The target is a helix-turn-helix protein from Hyphomicrobiales, and the sequence used here may be one domain of a longer protein. Proteins with this fold often bind DNA.

Target sequence: MDIQQRVGQNIKSARTAAGLSQWQLVARIEALAEDTGVDQSYLSGLEAGRRNPTLQTLWLVAQALGVPLTQITDDGAIQAPG

The binder is a minibinder of 88 residues, built from helices.

Starting binder sequence: SRRRRRLERIVRILKRLIRMLEKPDVSKLDEVKRILAGSGNDAVRAGAVFLSVVKARHGDDREMLLRARKRLRKMLKKVLRMIRRELQ

Folding the sequences together gives this model.
């Protein structure tokens, strides 16, 4: 599974765990910043792993979800040493 | 059909909200939020989420609420265009 698919799955999982529709997540992102380029169609593609988002976009998504950015970018490969 | 009647009701709600947001004042935002939240349409209800986040971040900052009014009106016009395409 590539990184775009993994990030997309992490976003979808966090959004659904928060009880948010894609429209509601987009509305939160729009409230945090202007001219984000994130509409419902973009978010759908992002969750499906079809988009290569910017770091700024991932950071806004994490803020809107109320989760750390590391949860969104988690690739499951390496544990940080204690 | 029930779907068409439902969408036509949402169009009427959107037109009302867009009109309520026309003037540069913040007095109607609480009522607008209530109408958005009770609309029964996911894209329209998301407008209430937008206003909630703006209020949480900026409180009663008049300039920020006026910007949010303008942006919300623009968002609702986009939703209206989308729904009108579905009715064609």
């Amino acid at each position: 599974m590539d990184i775009q698919q993994r990030v997309g799955q992490n976003i979808k999982s966090a959004r659904t765990a928060a009880g948010l529709s894609q429209w509601q997540l987009v509305a939160r992102i729009e409230a945090l910043a202007e001219d984000t380029g994130v509409d419902q169609s973009y978010l759908s593609g992002l969750e499906a792993g079809r988009r290569n988002p910017t770091l700024q976009t991932l950071w806004l998504v994490a803020q809107a979800l109320g989760v750390p950015l590391t949860q969104i970018t988690d690739d499951g490969a390496i544990q940080a040493p204690g | 059909s029930r779907r068409r009647r439902r969408l036509e009701r949402i169009v009427r709600i959107l037109k009302r909200l867009i009109r309520m947001l026309e003037k540069p004042d913040v007095s109607k935002l609480d009522e607008v939020k209530r109408i958005l939240a009770g609309s029964g349409n996911d894209a329209v209800r998301a407008g209430a989420v937008f206003l909630s986040v703006v209020k949480a971040r900026h409180g009663d900052d008049r300039e920020m609420l006026l910007r949010a009014r303008k942006r919300l009106r623009k968002m609702l016009k986009k939703v209206l265009r989308m729904i009108r395409r579905e009715l064609q």

The site on the target is a helix running from Trp23 to Leu32, with loop residues Ser21, Ala33 and Glu34 at its ends. It offers an exposed aromatic ring (Trp23), a small nonpolar patch (Ala27 and Ala31) and two acidic residues (Glu30 and Glu34).

The binder meets it with helices 3 and 4. On helix 3, Asp42 hydrogen-bonds to the target's Ser21 and, with Ala43 and Ala46, lies against Trp23. Further along, Val49, Phe50, Val53 and Val54 cover the middle of the site, and Arg57 reaches Leu32. On helix 4, Arg67 and Arg71 face the acidic residues, while Met82 touches Trp23.

Structures and outcomes alike are computed: each verdict is a model's estimate of binding, not a laboratory measurement. Each candidate is compared with the baseline, the best design so far.

## Candidate 1: Glu8Arg and Phe50Tyr

With Glu8Arg on helix 1 and Phe50Tyr on helix 3, the candidate is a poorer predicted binder than the baseline, which stays as it is. Residue 8 touches nothing on the target before or after. Tyr50 still lies against the target's Glu30 and Ala31, as Phe50 does, but contacts around it disappear: Asp42 loses both Ser21 and Trp23, and Val54 loses Ala31. The added hydroxyl may suit this largely nonpolar spot less well than a plain ring.

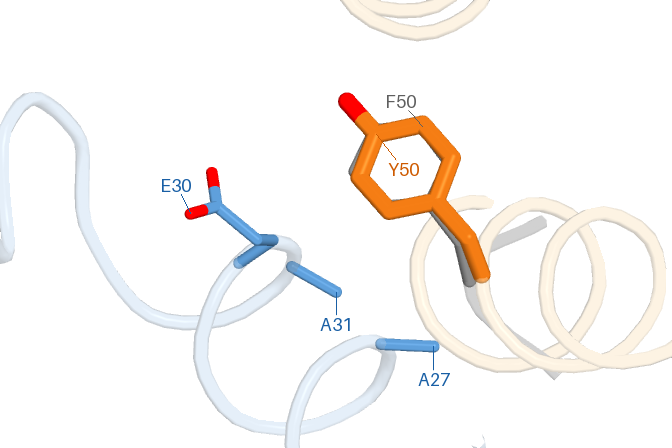
Phe50Tyr, with the old side chain in gray, the new one in orange and the target's Ala27, Glu30 and Ala31 in blue. These views use one predicted model apiece and draw its polar contacts as dashes; the text goes by what most predictions agree on, which may be fewer bonds.

## Candidate 2: Phe50Glu and Arg67Tyr

Phe50Glu on helix 3 and Arg67Tyr on helix 4 are together expected to reduce affinity strongly, so the baseline is kept. In the baseline, Phe50 covers the target's Glu30 and Ala31, and Arg67 forms a salt bridge with Glu34. The model finds no reliable placement for the changed binder. A likely reason is charge: one change puts an acid near Glu30, and the other removes a positive partner from Glu34.

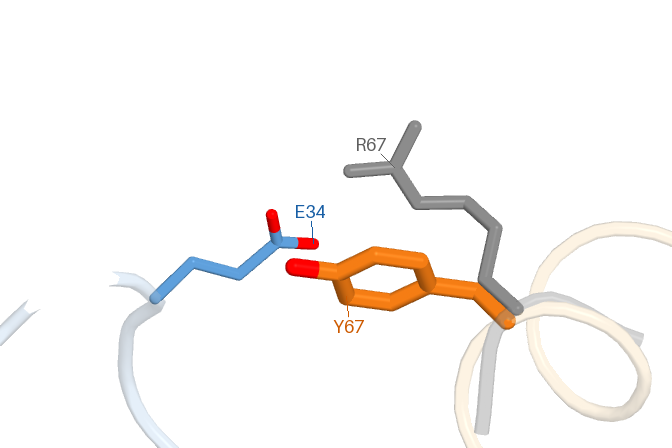
Arg67Tyr laid onto the earlier design's pose, with the target's Glu34.

## Candidate 3: Arg57Gln and Arg71Met

This candidate carries Arg57Gln on helix 3 and Arg71Met on helix 4, and its predicted effect is strongly negative. The baseline does not move. Arg57 normally rests against the target's Leu32. Arg71 does more: it forms a salt bridge with Glu30, hydrogen-bonds to the backbone of Glu30 and Ala33, and lies along Glu34. The model no longer places the binder with confidence. Methionine has no charge to offer Glu30, which may matter most, though the pair does not separate the two changes.

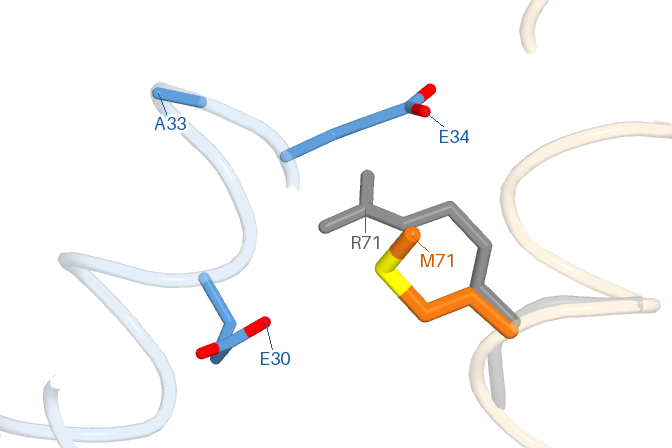
Arg71Met laid onto the earlier design's pose, with the target's Glu30, Ala33 and Glu34.

## Candidate 4: Ala43Val and Phe50Trp

Ala43Val and Phe50Trp, both on helix 3, are predicted to impair binding severely, and the baseline stands. Ala43 sits against the target's Trp23, and Phe50 against Glu30 and Ala31. Both replacements are larger than what they replace, and no dependable pose results. The extra bulk may be more than this close-fitting helix can absorb, but either change could be responsible.

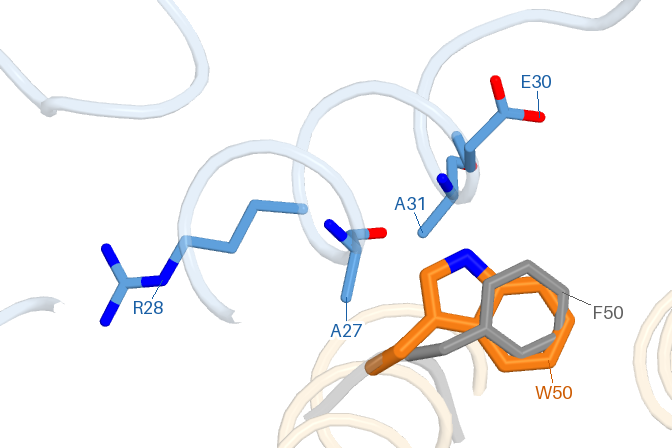
Phe50Trp laid onto the earlier design's pose, with the target's Ala27, Arg28, Glu30 and Ala31.

## Candidate 5: Ala43Val and Met82Val

Here Ala43Val on helix 3 is joined by Met82Val on helix 4, and predicted binding is greatly reduced; the baseline remains. Both residues touch the target's Trp23 from the binder's side, so this candidate reshapes the surface around that ring. Again the model has no trustworthy placement. Valine is bulkier than alanine but smaller than methionine, so the fit around Trp23 may be upset from both sides.

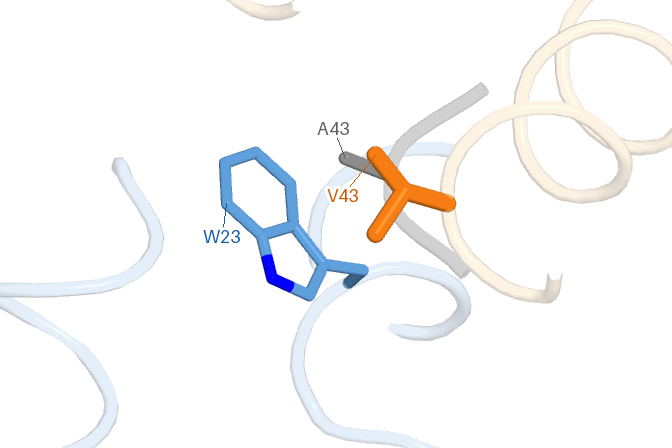
Ala43Val beside the target's Trp23.

## Candidate 6: Phe50Ile and Val54Ala

Combining Phe50Ile with Val54Ala, both on helix 3, gives a poorer predicted binder, and neither change is carried forward. Ile50 touches the target's Ala27 and Glu30 but no longer Ala31, and Ala54 loses its own contact with Ala31. Elsewhere, Val53 leaves Arg28, and Arg71 trades its salt bridge with Glu30 for one with Glu34 while losing the backbone of Ala33. There are gains too: Lys74 pairs with Asp35, and Met75 reaches Trp23. Less nonpolar cover over Ala31 is a plausible cause.

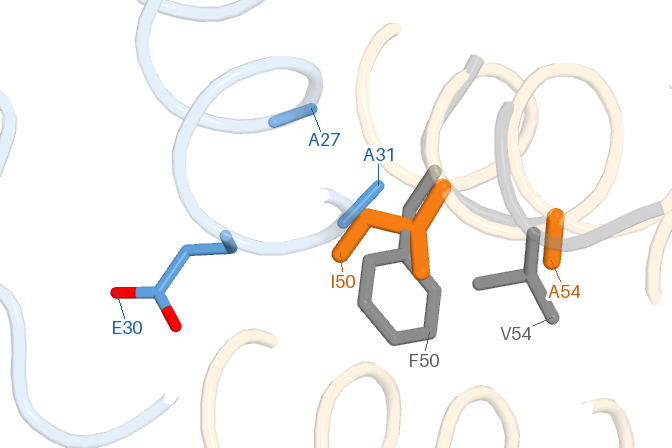
Phe50Ile and Val54Ala, with the target's Ala27, Glu30 and Ala31.

## Candidate 7: Ala46Ser and Met75Arg

Ala46Ser on helix 3 and Met75Arg on helix 4 are together predicted to improve binding, and this candidate becomes the new baseline. Ser46 keeps the contact with the target's Trp23 but not the one with Gln24. Met75 has no steady contact, whereas Arg75 forms a salt bridge with Glu30. Arg71 gives up its own salt bridge with that residue, and Val79 now touches Trp23. Val49 loses Gln24, and Val53 loses Arg28. The new positive charge beside Glu30 is a reasonable explanation, though the serine is not tested alone.

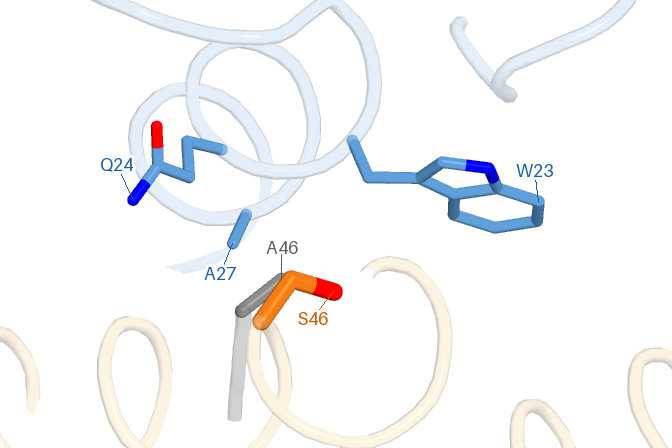
Ala46Ser, with the target's Trp23, Gln24 and Ala27.

## Candidate 8: Arg57Val and Arg71Asn

Arg57Val on helix 3 and Arg71Asn on helix 4 make a far poorer predicted binder, leaving the baseline unchanged. Val57 has only a marginal contact with the target's Leu32. Asn71 hydrogen-bonds to Glu34 but loses the backbone of Glu30 and Ala33, which Arg71 holds in the baseline. Arg75 gains a contact with Ala27. Asparagine is shorter than arginine and uncharged, so it probably cannot cover the same ground.

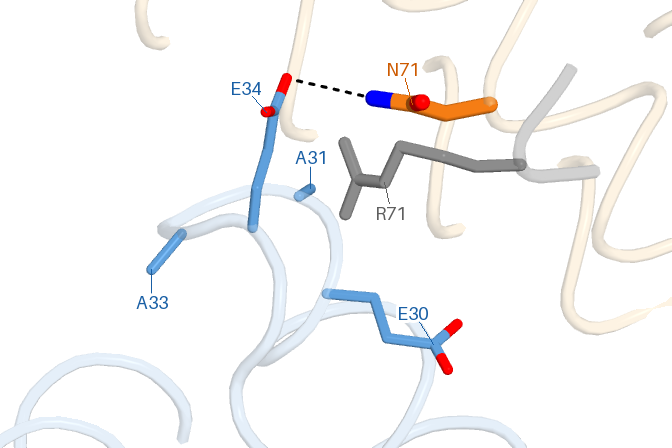
Arg71Asn, with the target's Glu30, Ala31, Ala33 and Glu34.

## Candidate 9: Phe50Leu and Arg67Lys

With Phe50Leu on helix 3 and Arg67Lys on helix 4, affinity is expected to fall sharply, and the baseline holds. Lys67 keeps the salt bridge with the target's Glu34 and also lies against it, and Lys78 gains a salt bridge with Asp39. Leu50 still touches Glu30 but loses Ala31. Since the charge at 67 survives, the missing aromatic ring at 50 is the likelier problem, although the two changes are not separated.

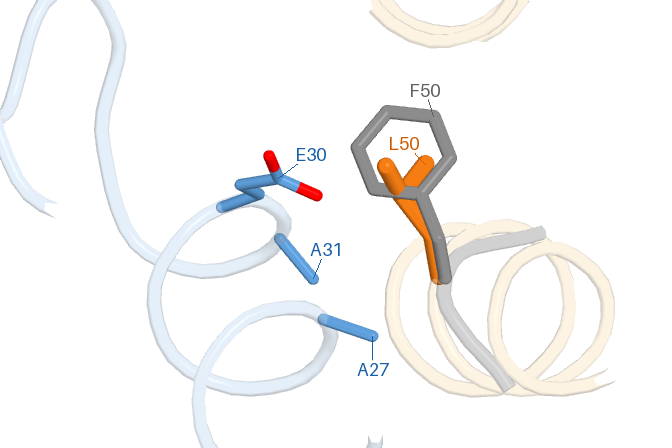
Phe50Leu, with the target's Ala27, Glu30 and Ala31.

## Candidate 10: Ala56Glu and Met64Gln

Ala56Glu on helix 3 and Met64Gln on helix 4 have a positive predicted effect, and both pass into the new baseline. Neither position has a steady contact with the target, before or after. Both changes swap a nonpolar side chain for a polar one, but the contacts do not explain the gain.

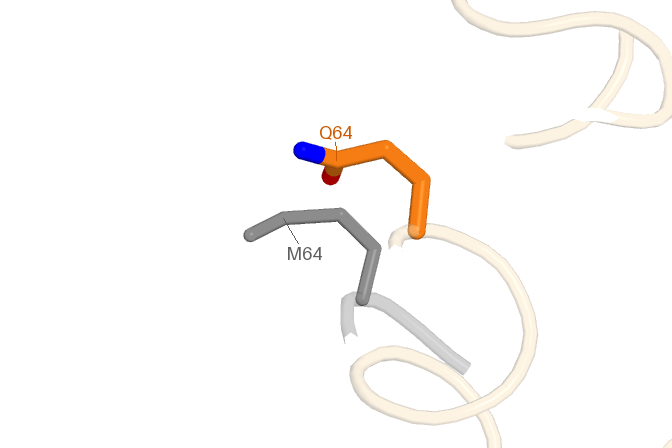
Met64Gln, with no target residue close enough to be drawn.

## Candidate 11: Phe50Val and Met82Leu

Phe50Val on helix 3 and Met82Leu on helix 4 are predicted to impair binding, so the baseline is retained. Leu82 keeps its contact with the target's Trp23. Val50 touches Ala27 and Ala31 but loses Glu30. Around them, Ser46 gains a hydrogen bond to the backbone of Gln24, Val49 reaches Arg28, and Arg71 forms a salt bridge with Glu34 while losing the backbone of Ala33. Valine is much smaller than phenylalanine, and the gains may not make up for that lost surface.

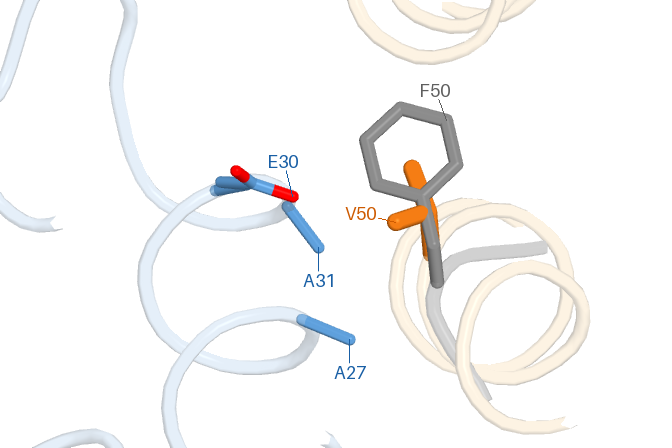
Phe50Val, with the target's Ala27, Glu30 and Ala31.

## Candidate 12: Asp42Ser and Arg71Gln

Changing Asp42Ser on helix 3 together with Arg71Gln on helix 4 reduces predicted binding by a wide margin; the baseline stays. Asp42 hydrogen-bonds to the target's Ser21 and lies against Trp23, while Ser42 only grazes both. Gln71 keeps a hydrogen bond to the backbone of Glu30 but loses Ala33 and Glu34. Both replacements are shorter and uncharged, which may weaken the two ends of the interface at once.

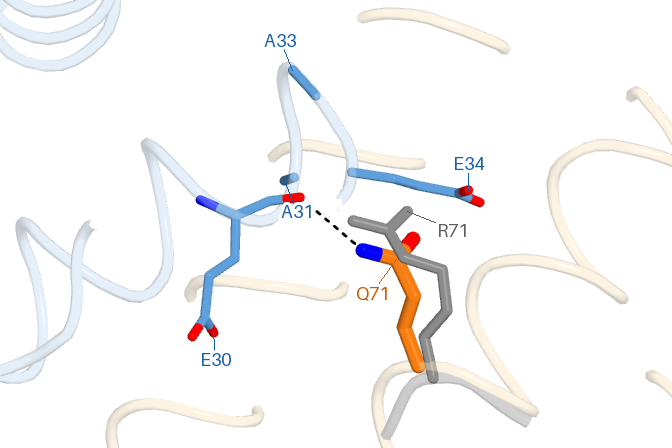
Arg71Gln, with the target's Glu30, Ala31, Ala33 and Glu34.

## Candidate 13: Asp42Glu and Arg75Ile

Asp42Glu on helix 3 and Arg75Ile on helix 4 produce a poorer predicted binder, and the baseline keeps its place. Glu42 retains both the hydrogen bond to the target's Ser21 and the contact with Trp23. Arg75 forms a salt bridge with Glu30 and lies against Ala27, whereas Ile75 only rests against Glu30. Losing that charge pair is the likelier cause, since the contacts at 42 are preserved.

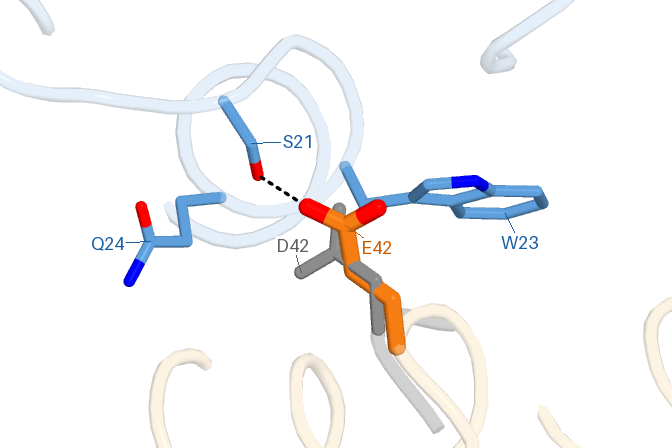
Asp42Glu, with the target's Ser21, Trp23 and Gln24.

## Candidate 14: Phe50Val and Arg57Phe

Phe50Val and Arg57Phe, both on helix 3, are expected to reduce affinity strongly, and the baseline is untouched. In it, Phe50 covers the target's Glu30 and Ala31, and Arg57 touches Leu32. The model offers no reliable pose for the pair. Phe50Val also appears in candidate 11, where the loss is smaller, so Arg57Phe may add harm of its own. Without a dependable pose, the contacts cannot say how.

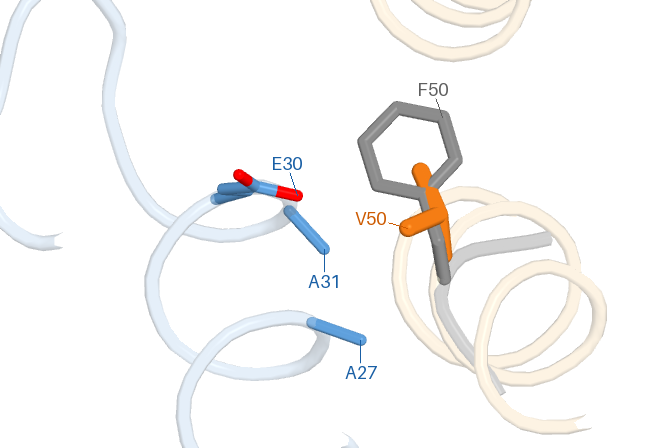
Phe50Val, with the target's Ala27, Glu30 and Ala31.

## Candidate 15: Phe50Leu and Arg67Phe

Phe50Leu on helix 3 and Arg67Phe on helix 4 yield a much poorer predicted binder, and the baseline is kept. Leu50 stays against the target's Ala31 but loses Glu30. Phe67 makes only a faint contact with Glu34, where Arg67 has a salt bridge. An uncharged ring cannot replace that charge pair, which may add to the loss of the ring at 50.

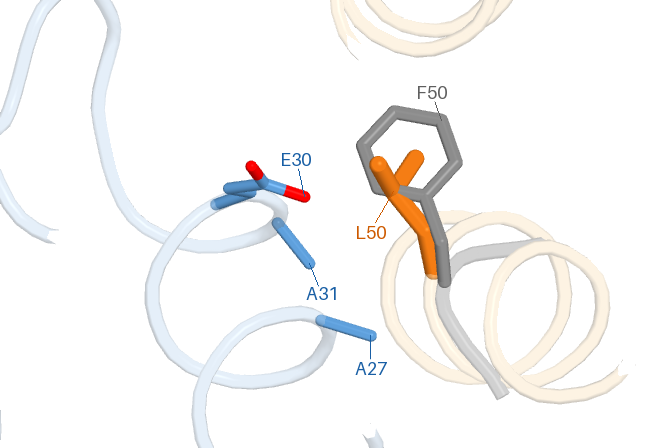
Phe50Leu, with the target's Ala27, Glu30 and Ala31.

## Candidate 16: Arg45Glu and Met82Ile

Arg45Glu on helix 3 and Met82Ile on helix 4 are together expected to enhance affinity, and the candidate replaces the baseline. Residue 45 has no steady contact with the target in either form. Ile82 touches Trp23, just as Met82 does. With the listed contacts essentially the same, they do not account for the improvement.

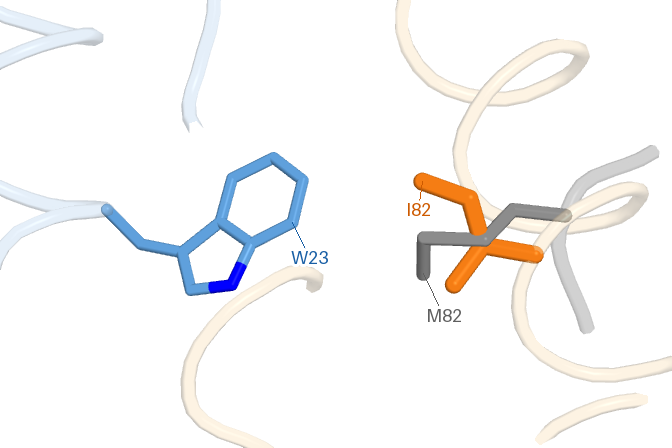
Met82Ile beside the target's Trp23.

## The best design

Candidate 16 is the overall best, and is predicted to bind far better than the starting design. It carries Arg45Glu, Ala46Ser, Ala56Glu, Met64Gln, Met75Arg and Met82Ile.

Final binder sequence: SRRRRRLERIVRILKRLIRMLEKPDVSKLDEVKRILAGSGNDAVESGAVFLSVVKERHGDDREQLLRARKRLRKRLKKVLRIIRRELQ

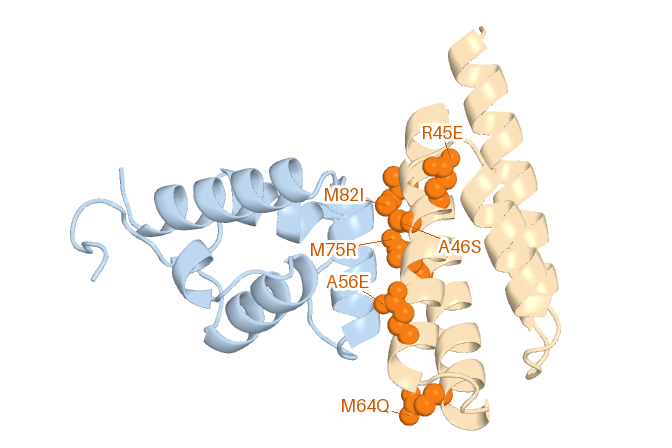
The whole final complex, with the target in pale blue, the binder in pale orange and the side chains that differ from the start as orange spheres.

## What this target wants from a binder

The predictions favor phenylalanine at binder position 50, against the target's Glu30 and Ala31. Tyrosine, tryptophan, isoleucine, leucine, valine and glutamate all appear in poorer candidates, though always with a second change.

Helix 4 needs positive charge facing the acidic residues. Arg71 looks central: methionine, asparagine and glutamine there all accompany large losses. Arg75 pairs with Glu30 in the best design, and the candidate that removes it does worse. Arg67 is less certain: its uncharged replacements come with large losses, yet it has no listed contact in the final pose.

Around Trp23, the predictions favor a small residue at 43, where valine twice accompanies a large loss, and serine is accepted at 46. Isoleucine works at 82. Asp42 serves Ser21 and Trp23 well; glutamate keeps those contacts, while serine nearly loses them. At 57, arginine is the safer choice by Leu32, since glutamine, valine and phenylalanine all sit in much poorer candidates.

What to avoid, then, is acid at 50, lost positive charge at 71 and 75, and extra bulk at 43. Polar changes away from the target, at 45, 56 and 64, come with predicted gains that the contacts leave unexplained, so they are leads to test rather than rules.